Side-chain variants of a minibinder against an actinomycete permease

A protein surface that mixes charged and nonpolar groups poses a double problem: a partner must displace water from the greasy parts without leaving the charges buried and unpaired. The site considered here, on a permease from Actinomycetes, was of this kind, with loops rich in aspartate, tyrosine and leucine lying beside short stretches of strand.

The target sequence, possibly a single domain of the protein, was: MAEIEFASPRFRYRDASDPYLASDDIVEYTVRLSGNGLVAEVLVLSHDTAGAGLPAFLERLGEDFRGWDGTRMWVNSDRDLGVEATWSSRGHVDLRWWITPSLYDKWSAAVVVQVEAGAEMSALAHELSSFFAL

The starting design, a helical minibinder of 80 residues, was: SMDLAAKVEELAETGKLPGFLERDEKGDREQHIRVVKLLRQALVQNPDLREQIHAYFANEAKNPELKAAMLDFLEDVAAQ

The two are predicted to dock like this:
Amino acid sequence: MAEIEFASPRFRYRDASDPYLASDDIVEYTVRLSGNGLVAEVLVLSHDTAGAGLPAFLERLGEDFRGWDGTRMWVNSDRDLGVEATWSSRGHVDLRWWITPSLYDKWSAAVVVQVEAGAEMSALAHELSSFFAL
Amino acid sequence: SMDLAAKVEELAETGKLPGFLERDEKGDREQHIRVVKLLRQALVQNPDLREQIHAYFANEAKNPELKAAMLDFLEDVAAQ
């Protein structure tokens, strides 16, 4: 079964060698995708304590009980993490999570995680909101 | 305290940005990724800064692995 994990959240603090680089509002965390034959992980930054709108995006999906046409998308500011939400039959939503490391590596990875619309989606949104608030 | 965008702009205005971007000679990839991710917001908001950094890595940068990665990264930023 494919999974996504958000882990190890912490505030980004200044480099000890340069007092001007620090920011207390930036949250650093890891995202790991896993499935049969796949393990992939990136380091990700949120430039606020609200997950750059990811929990709010999921909450809006949870409010749309009747479904939608096409794909709704969220992408982080560094464009190395994103999710595409497609309505599936019978009140399920396919969340296609993808990661693309920046700078050094030229790969990307994606998994699809299915979530029920409504309460399960809202619960996921609240879990992530708590994760980013530390 | 000063945020990263303000610091980057100060370094660009005083001509010190190229040295700052290459000063981690230990080659710690995780640290370079963090620095570049912190720079991204400034690069999106300031095209003159993006062109300055592009010109530095195209013409003057000393670390070939970082040069190649940064030029690709800057092209991705510009395509947005």

Nothing here was measured; all structures and outcomes were computed. Each round compared one mutation with the baseline, the best design up to that point.

Round 1 tested L38R in helix 3 of the binder. The starting design could not be placed reliably on the target, so its Leu38 had no assignable partners. The mutation was predicted to weaken binding and was set aside. The variant's position was also uncertain, leaving no contacts to explain the loss.

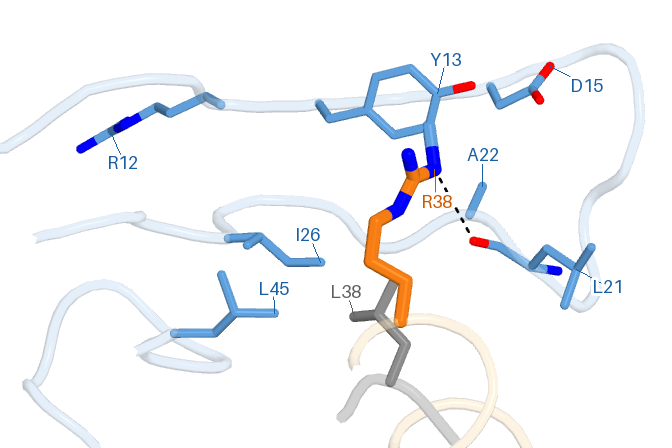
L38R is shown with the old side chain in gray, the new one in orange and target residues, including Arg12, Tyr13, Ala22 and Leu45, in blue. These views use one predicted model apiece and draw its polar contacts as dashes; the discussion ignores those that don't recur across predictions.

Round 2 made K7L in helix 1, removing the charge of a lysine whose partners were likewise unknown. The substitution reduced predicted affinity, and the binder retained Lys7. Again no dependable model of the complex emerged, so the cause remained open.

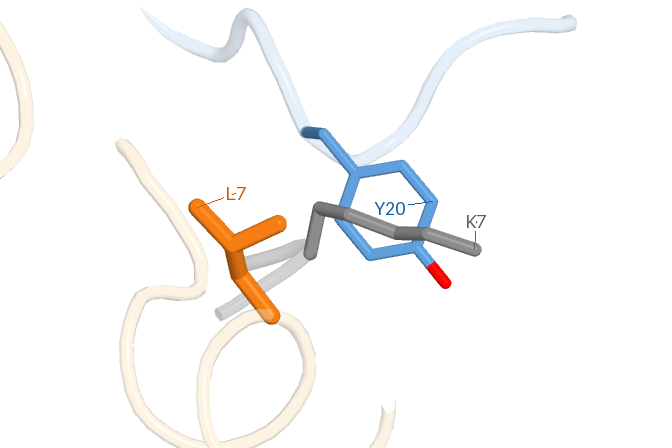
K7L is shown with target Tyr20, the old binder superimposed on the new pose.

Round 3 introduced F73Y in helix 5, adding a hydroxyl to a ring with no established contacts. Computed binding improved, and this variant became the baseline. The binder could now be placed on the target, yet its Tyr73 made no consistent contact there. The benefit may have been indirect, perhaps arising in the packing of the binder's own helices.

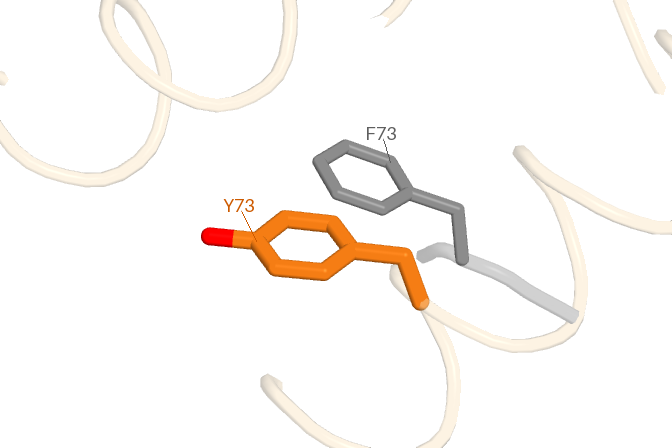
F73Y is shown with the old binder superimposed on the new pose and no target residue near enough to draw.

Round 4 tested D3T in the binder's N-terminal loop, where Asp3 had no regular partner on the target. With threonine swapped in, the design was expected to bind about as well as the baseline, which stayed in place. Thr3 brushed target Ser23 and Asp25, and binder Asp24 came to rest against target Tyr20. These additions apparently counted for little.

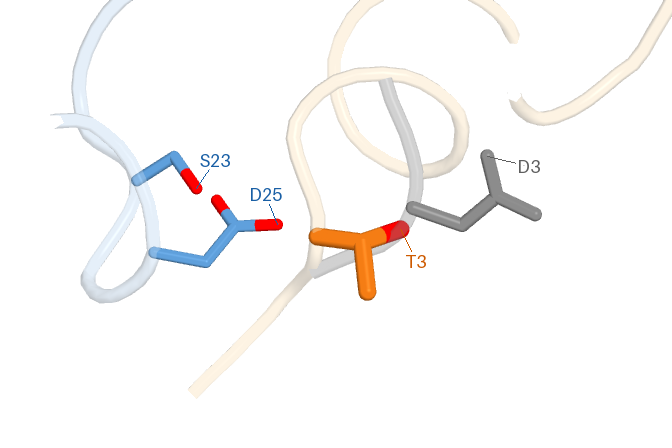
D3T is shown with target Ser23 and Asp25.

Round 5 made D24F in helix 2. Binder Asp24 had formed a hydrogen bond to target Tyr20 and lain close to the like charge of target Asp18. The mutation was predicted to strengthen binding greatly and was carried forward. Phe24 itself only grazed Tyr20, but the binder shifted: its Ile33 met target Tyr104, and its Arg34 lay against target Leu43, although near the positive charge of target Arg12. Binder Lys7 and Leu11 left Tyr20, and binder Phe20 left target Pro19. Relief of repulsion between carboxylates, together with the new seating, probably mattered more than direct contact by the ring.

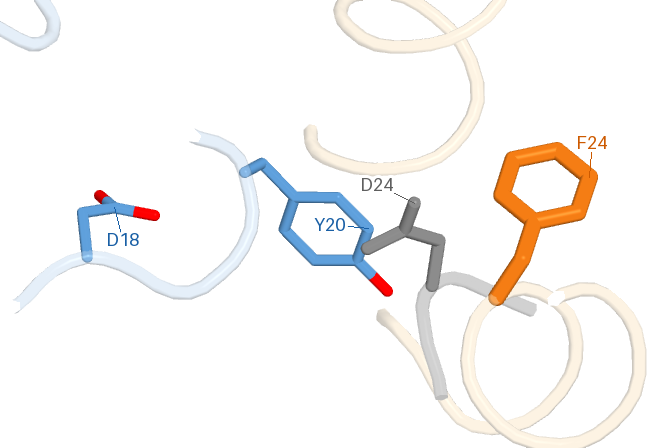
D24F is shown with target Asp18 and Tyr20.

Round 6 returned to D3T, with binder Asp3 now in light contact with target Leu21 and Ser23. The substitution sharply reduced predicted affinity and was dropped. Thr3 found no lasting partner, and the pose changed, with binder Lys7 and Leu11 replacing Phe20 and Val35 against target Tyr20, and binder Arg34 leaving target Leu43. A previously neutral mutation thus seemed to undo part of the arrangement reached in round 5.

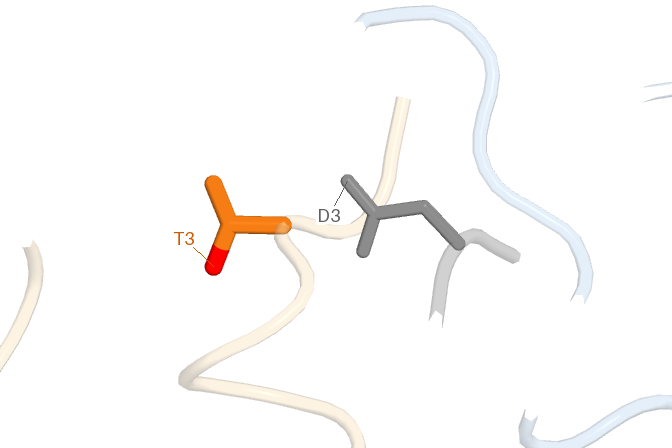
D3T is shown with the old binder overlaid on the new pose and no target residue within drawing range.

Round 7 tested L38F in helix 3, where binder Leu38 rested against target Tyr13, Ala22 and Leu45. Computed binding fell far below that of the baseline, and the leucine stayed. Phe38 held no consistent contact, and the binder moved, gaining a salt bridge from its Lys37 to target Asp78 but losing packing by its Ile33, Arg34 and Val35. The rigid ring probably fitted poorly where the leucine had been, disturbing the neighboring stretch of helix.

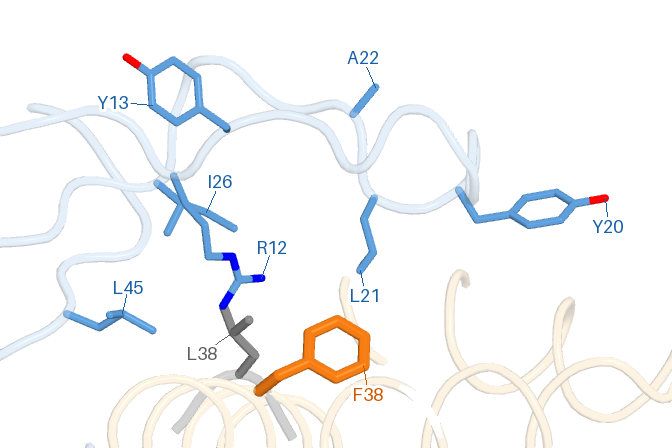
L38F is shown among target residues including Tyr13, Ala22, Ile26 and Leu45.

Round 8 made R40N, further along helix 3, where binder Arg40 lay against target Asp78. With asparagine in its place the design ended up a weaker predicted binder, and it was not kept. Asn40 only just reached target Ser77 and Asp78, while binder Ile33 and Leu38 lost some of their packing. Arginine's length, and possibly its charge, appeared better suited to this acidic loop.

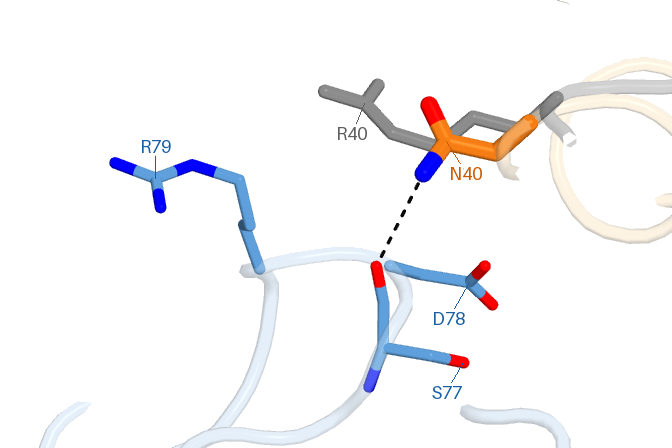
R40N is shown with target Ser77, Asp78 and Arg79.

Round 9 introduced I33V, trimming one carbon from a helix 3 side chain that nestled against target Leu103 and Tyr104. The mutation was predicted to weaken binding severely and was discarded. Val33 kept only a glancing contact with Leu103, and in the altered pose binder Val35 and Leu38 parted from target Tyr20 and Ala22, respectively. The full reach of isoleucine was probably needed to seat the helix on this nonpolar patch.

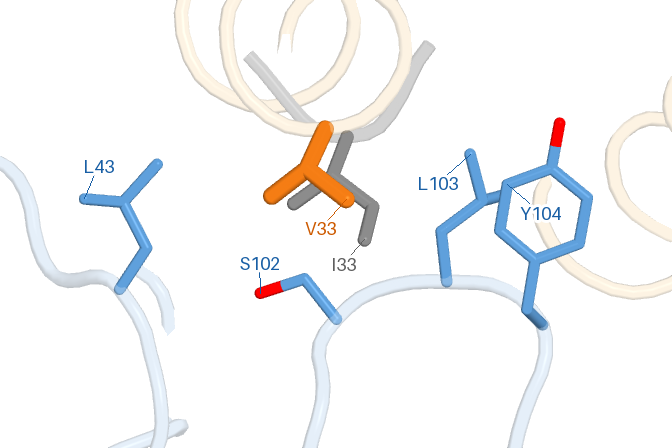
I33V is shown with target Leu43, Ser102, Leu103 and Tyr104.

Round 10 tested R23F in helix 2, where binder Arg23 skimmed target Pro19 and Tyr20. The substitution greatly lowered modelled affinity, so the baseline stood. Phe23 actually packed more fully against both residues, but binder Glu30 approached the like charge of target Glu28, and binder Leu38 lost target Ala22. These distant costs, or the loss of a positive charge beside an acidic loop, may have outweighed the local gain.

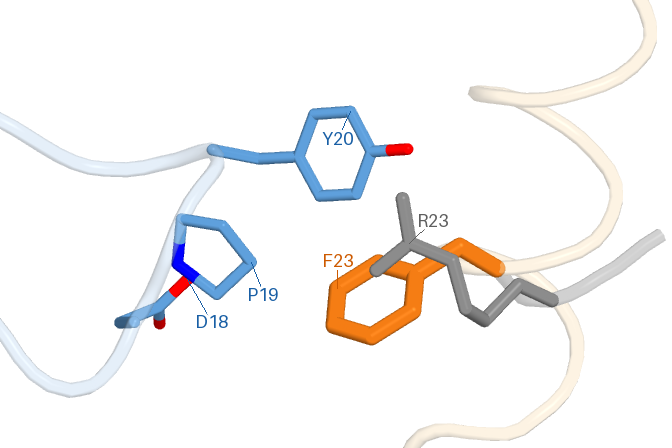
R23F is shown with target Asp18, Pro19 and Tyr20.

Round 11 made R23L, replacing the same arginine beside target Pro19 and Tyr20 with an aliphatic side chain. Binding was computed to be much weaker than for the baseline, and the arginine was retained. The variant could not be positioned with confidence. Since two different hydrophobic residues had fared badly, arginine's charge or hydrogen bonding probably mattered more than its light contacts suggested.

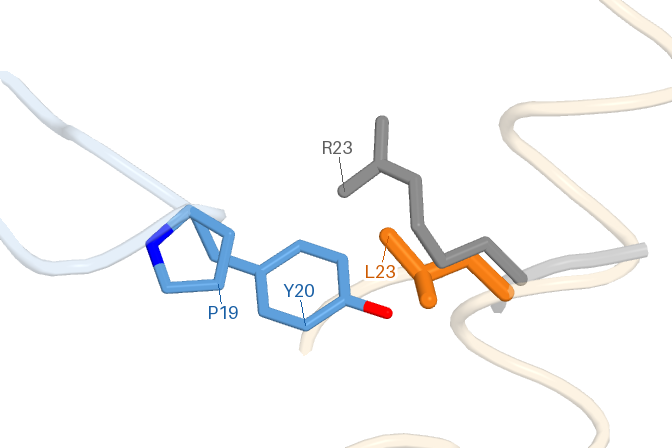
R23L is shown with target Pro19 and Tyr20, the variant superimposed on the earlier design's pose.

Round 12 introduced A69W in helix 5, where binder Ala69 sat against target Leu103 and Tyr104. Swapping in tryptophan gave a far weaker predicted binder, which was set aside. Trp69 touched the same pair, but the complex rearranged. The binder's Met2 and Lys7 gained contacts, while its Ile33 lost target Tyr104 and its Phe20 and Val35 lost target Tyr20. The indole probably acted as a wedge where a methyl group had allowed close approach.

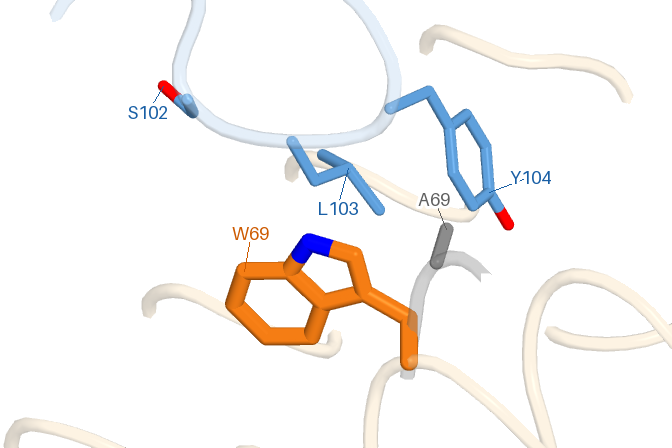
A69W is shown with target Ser102, Leu103 and Tyr104.

Round 13 tested R29F in helix 3, where binder Arg29 lay along target Tyr104. The mutation was predicted to weaken binding markedly and was not adopted. No reliable pose remained to explain the result. One possibility was that arginine could both cover the tyrosine ring and complement neighboring target Asp105, a combination unavailable to phenylalanine.

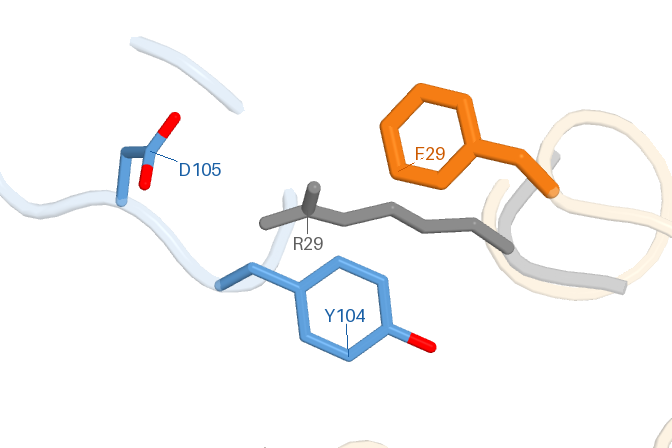
R29F is shown with target Tyr104 and Asp105.

Round 14 revisited L38R, with binder Leu38 packed against target Tyr13, Ala22 and Leu45. The substitution enhanced predicted affinity and entered the baseline. Arg38 formed salt bridges with target Asp18 and Asp24. The binder's N-terminus also settled onto that loop, its Met2 forming a main-chain hydrogen bond with target Ser23, and its Asp3 and Leu4 meeting target Asp24 and Ala22. A flexible cation could apparently exploit carboxylates that neither leucine nor phenylalanine could pair with. Its poor showing in round 1 suggested that the benefit depended on one or both of the mutations adopted since.

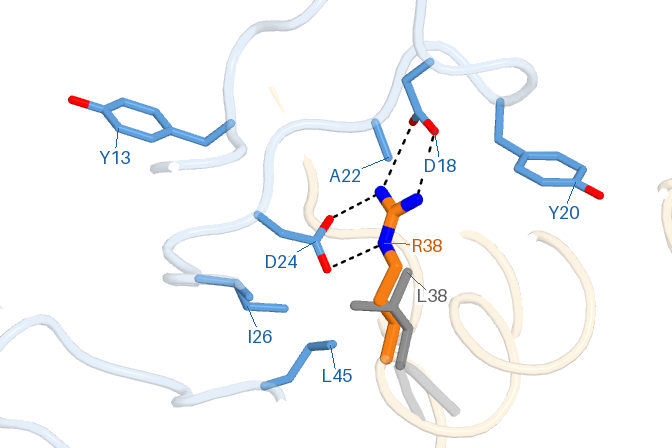
L38R is shown among target residues including Tyr13, Asp18, Asp24 and Leu45.

Round 15 made Q80E at the binder's C-terminus, where Gln80 leaned on target Arg79. Computed binding was essentially unchanged relative to the baseline, and the glutamine stayed. Glu80 lay against the same arginine without forming a salt bridge, while binder Arg40 gained hydrogen bonds to the backbone of target Ser77 and Asp78. A charge on a presumably mobile, hydrated chain end may have offered little net attraction.

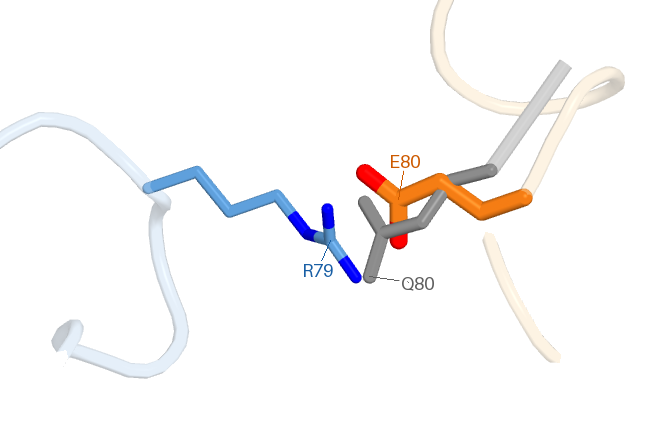
Q80E is shown with target Arg79.

Round 16 tested R29K. Binder Arg29 now combined its packing against target Tyr104 with a salt bridge to target Asp105. With lysine swapped in, the design was expected to bind much like the baseline, which was retained. Lys29 preserved the packing but not the salt bridge, and binder Arg23 and His32 also lost contacts. Set beside R29F, this suggested that a long, positive side chain mattered more than that particular ion pair.

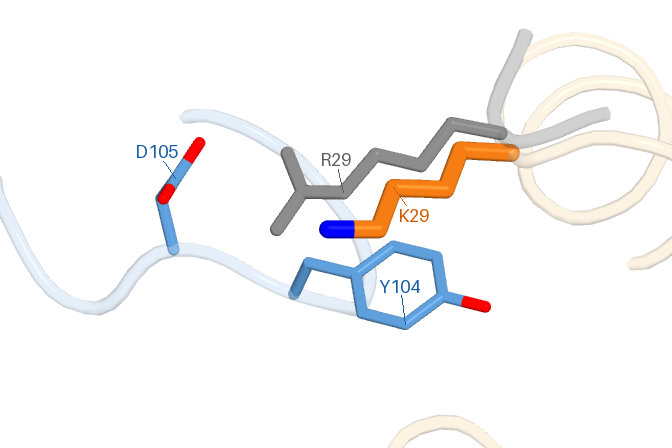
R29K is shown with target Tyr104 and Asp105.

Round 17 introduced M2Y in the N-terminal loop, where the main chain of binder Met2 was hydrogen bonded to that of target Ser23. The mutation was predicted to weaken binding and was dropped. Tyr2 merely brushed target Tyr20, Ser23 and Asp24. The hydrogen bond disappeared along with contacts made by binder Asp3 and Leu4, and although binder Phe24 and Arg38 gained contacts, the latter also neared the like charge of target Arg12. The bulky ring probably kept the terminal segment from lying along the target loop.

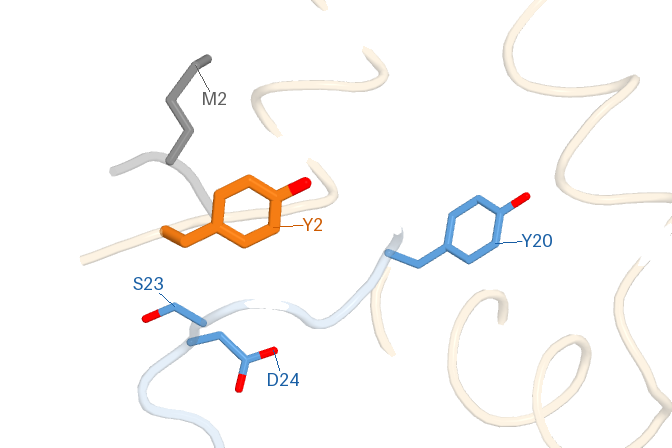
M2Y is shown with target Tyr20, Ser23 and Asp24.

Round 18 made F20D in helix 2, where binder Phe20 packed against target Tyr20. The substitution greatly reduced predicted affinity and was rejected. The variant had no trustworthy pose, but a likely cause was the exchange of an aromatic contact for a carboxylate facing an already acidic loop.

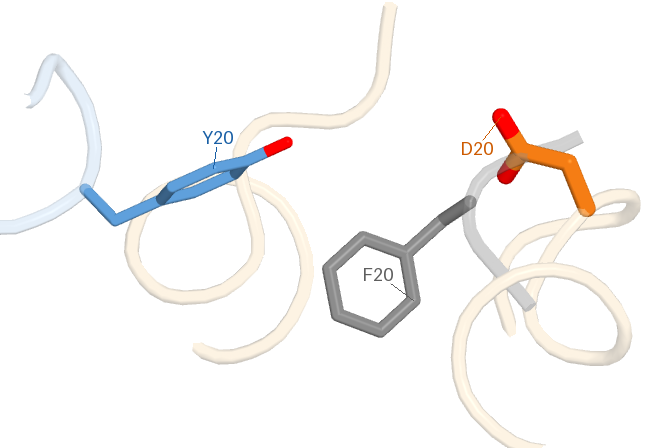
F20D is shown with target Tyr20.

The best design of the series carried D24F+L38R+F73Y. It was predicted to bind far better than the starting design, and its interface was modelled with confidence.

Its sequence was: SMDLAAKVEELAETGKLPGFLERFEKGDREQHIRVVKRLRQALVQNPDLREQIHAYFANEAKNPELKAAMLDYLEDVAAQ

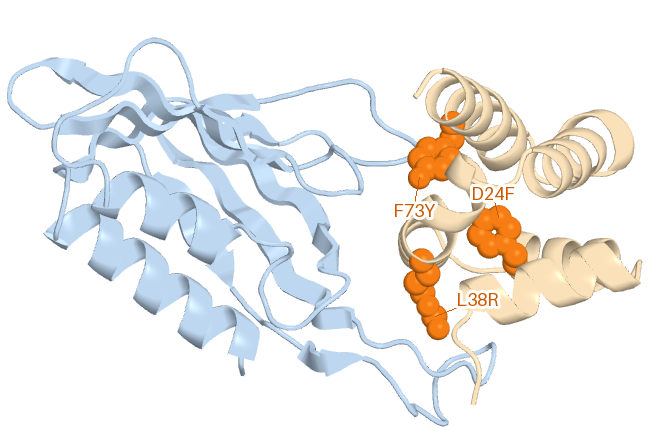
The whole final complex is shown with the target in pale blue, the binder in pale orange and the side chains that differ from the start as orange spheres.

Taken together, the predictions favored a binder that spanned two patches of the target. At the acidic loop running from target Asp18 to Asp24, they favored an aromatic residue at binder position 20 against target Tyr20, arginine at position 23, and phenylalanine over aspartate at position 24. With the binder suitably seated, arginine at position 38 paired with the loop's carboxylates. Binder Met2, Asp3 and Leu4 added main-chain hydrogen bonds, and binder Lys7 reached the loop's backbone.

At target Leu103 and Tyr104, the preference was for closely matched shape: isoleucine at binder position 33, a small residue at 69, and arginine or lysine at 29. Tyrosine was preferred to phenylalanine at 73 and touched Leu103 in the final model. Nearby, target Asp78 was met by the long, positive side chains of binder Arg40 and Lys37, although the lysine was never varied. The predictions disfavored acidic residues on helix 2 facing the aspartate-rich loop, hydrophobic replacements for binder Arg23 and Arg29, shorter side chains at 33 and 40, and bulky rings at 2, 38 and 69.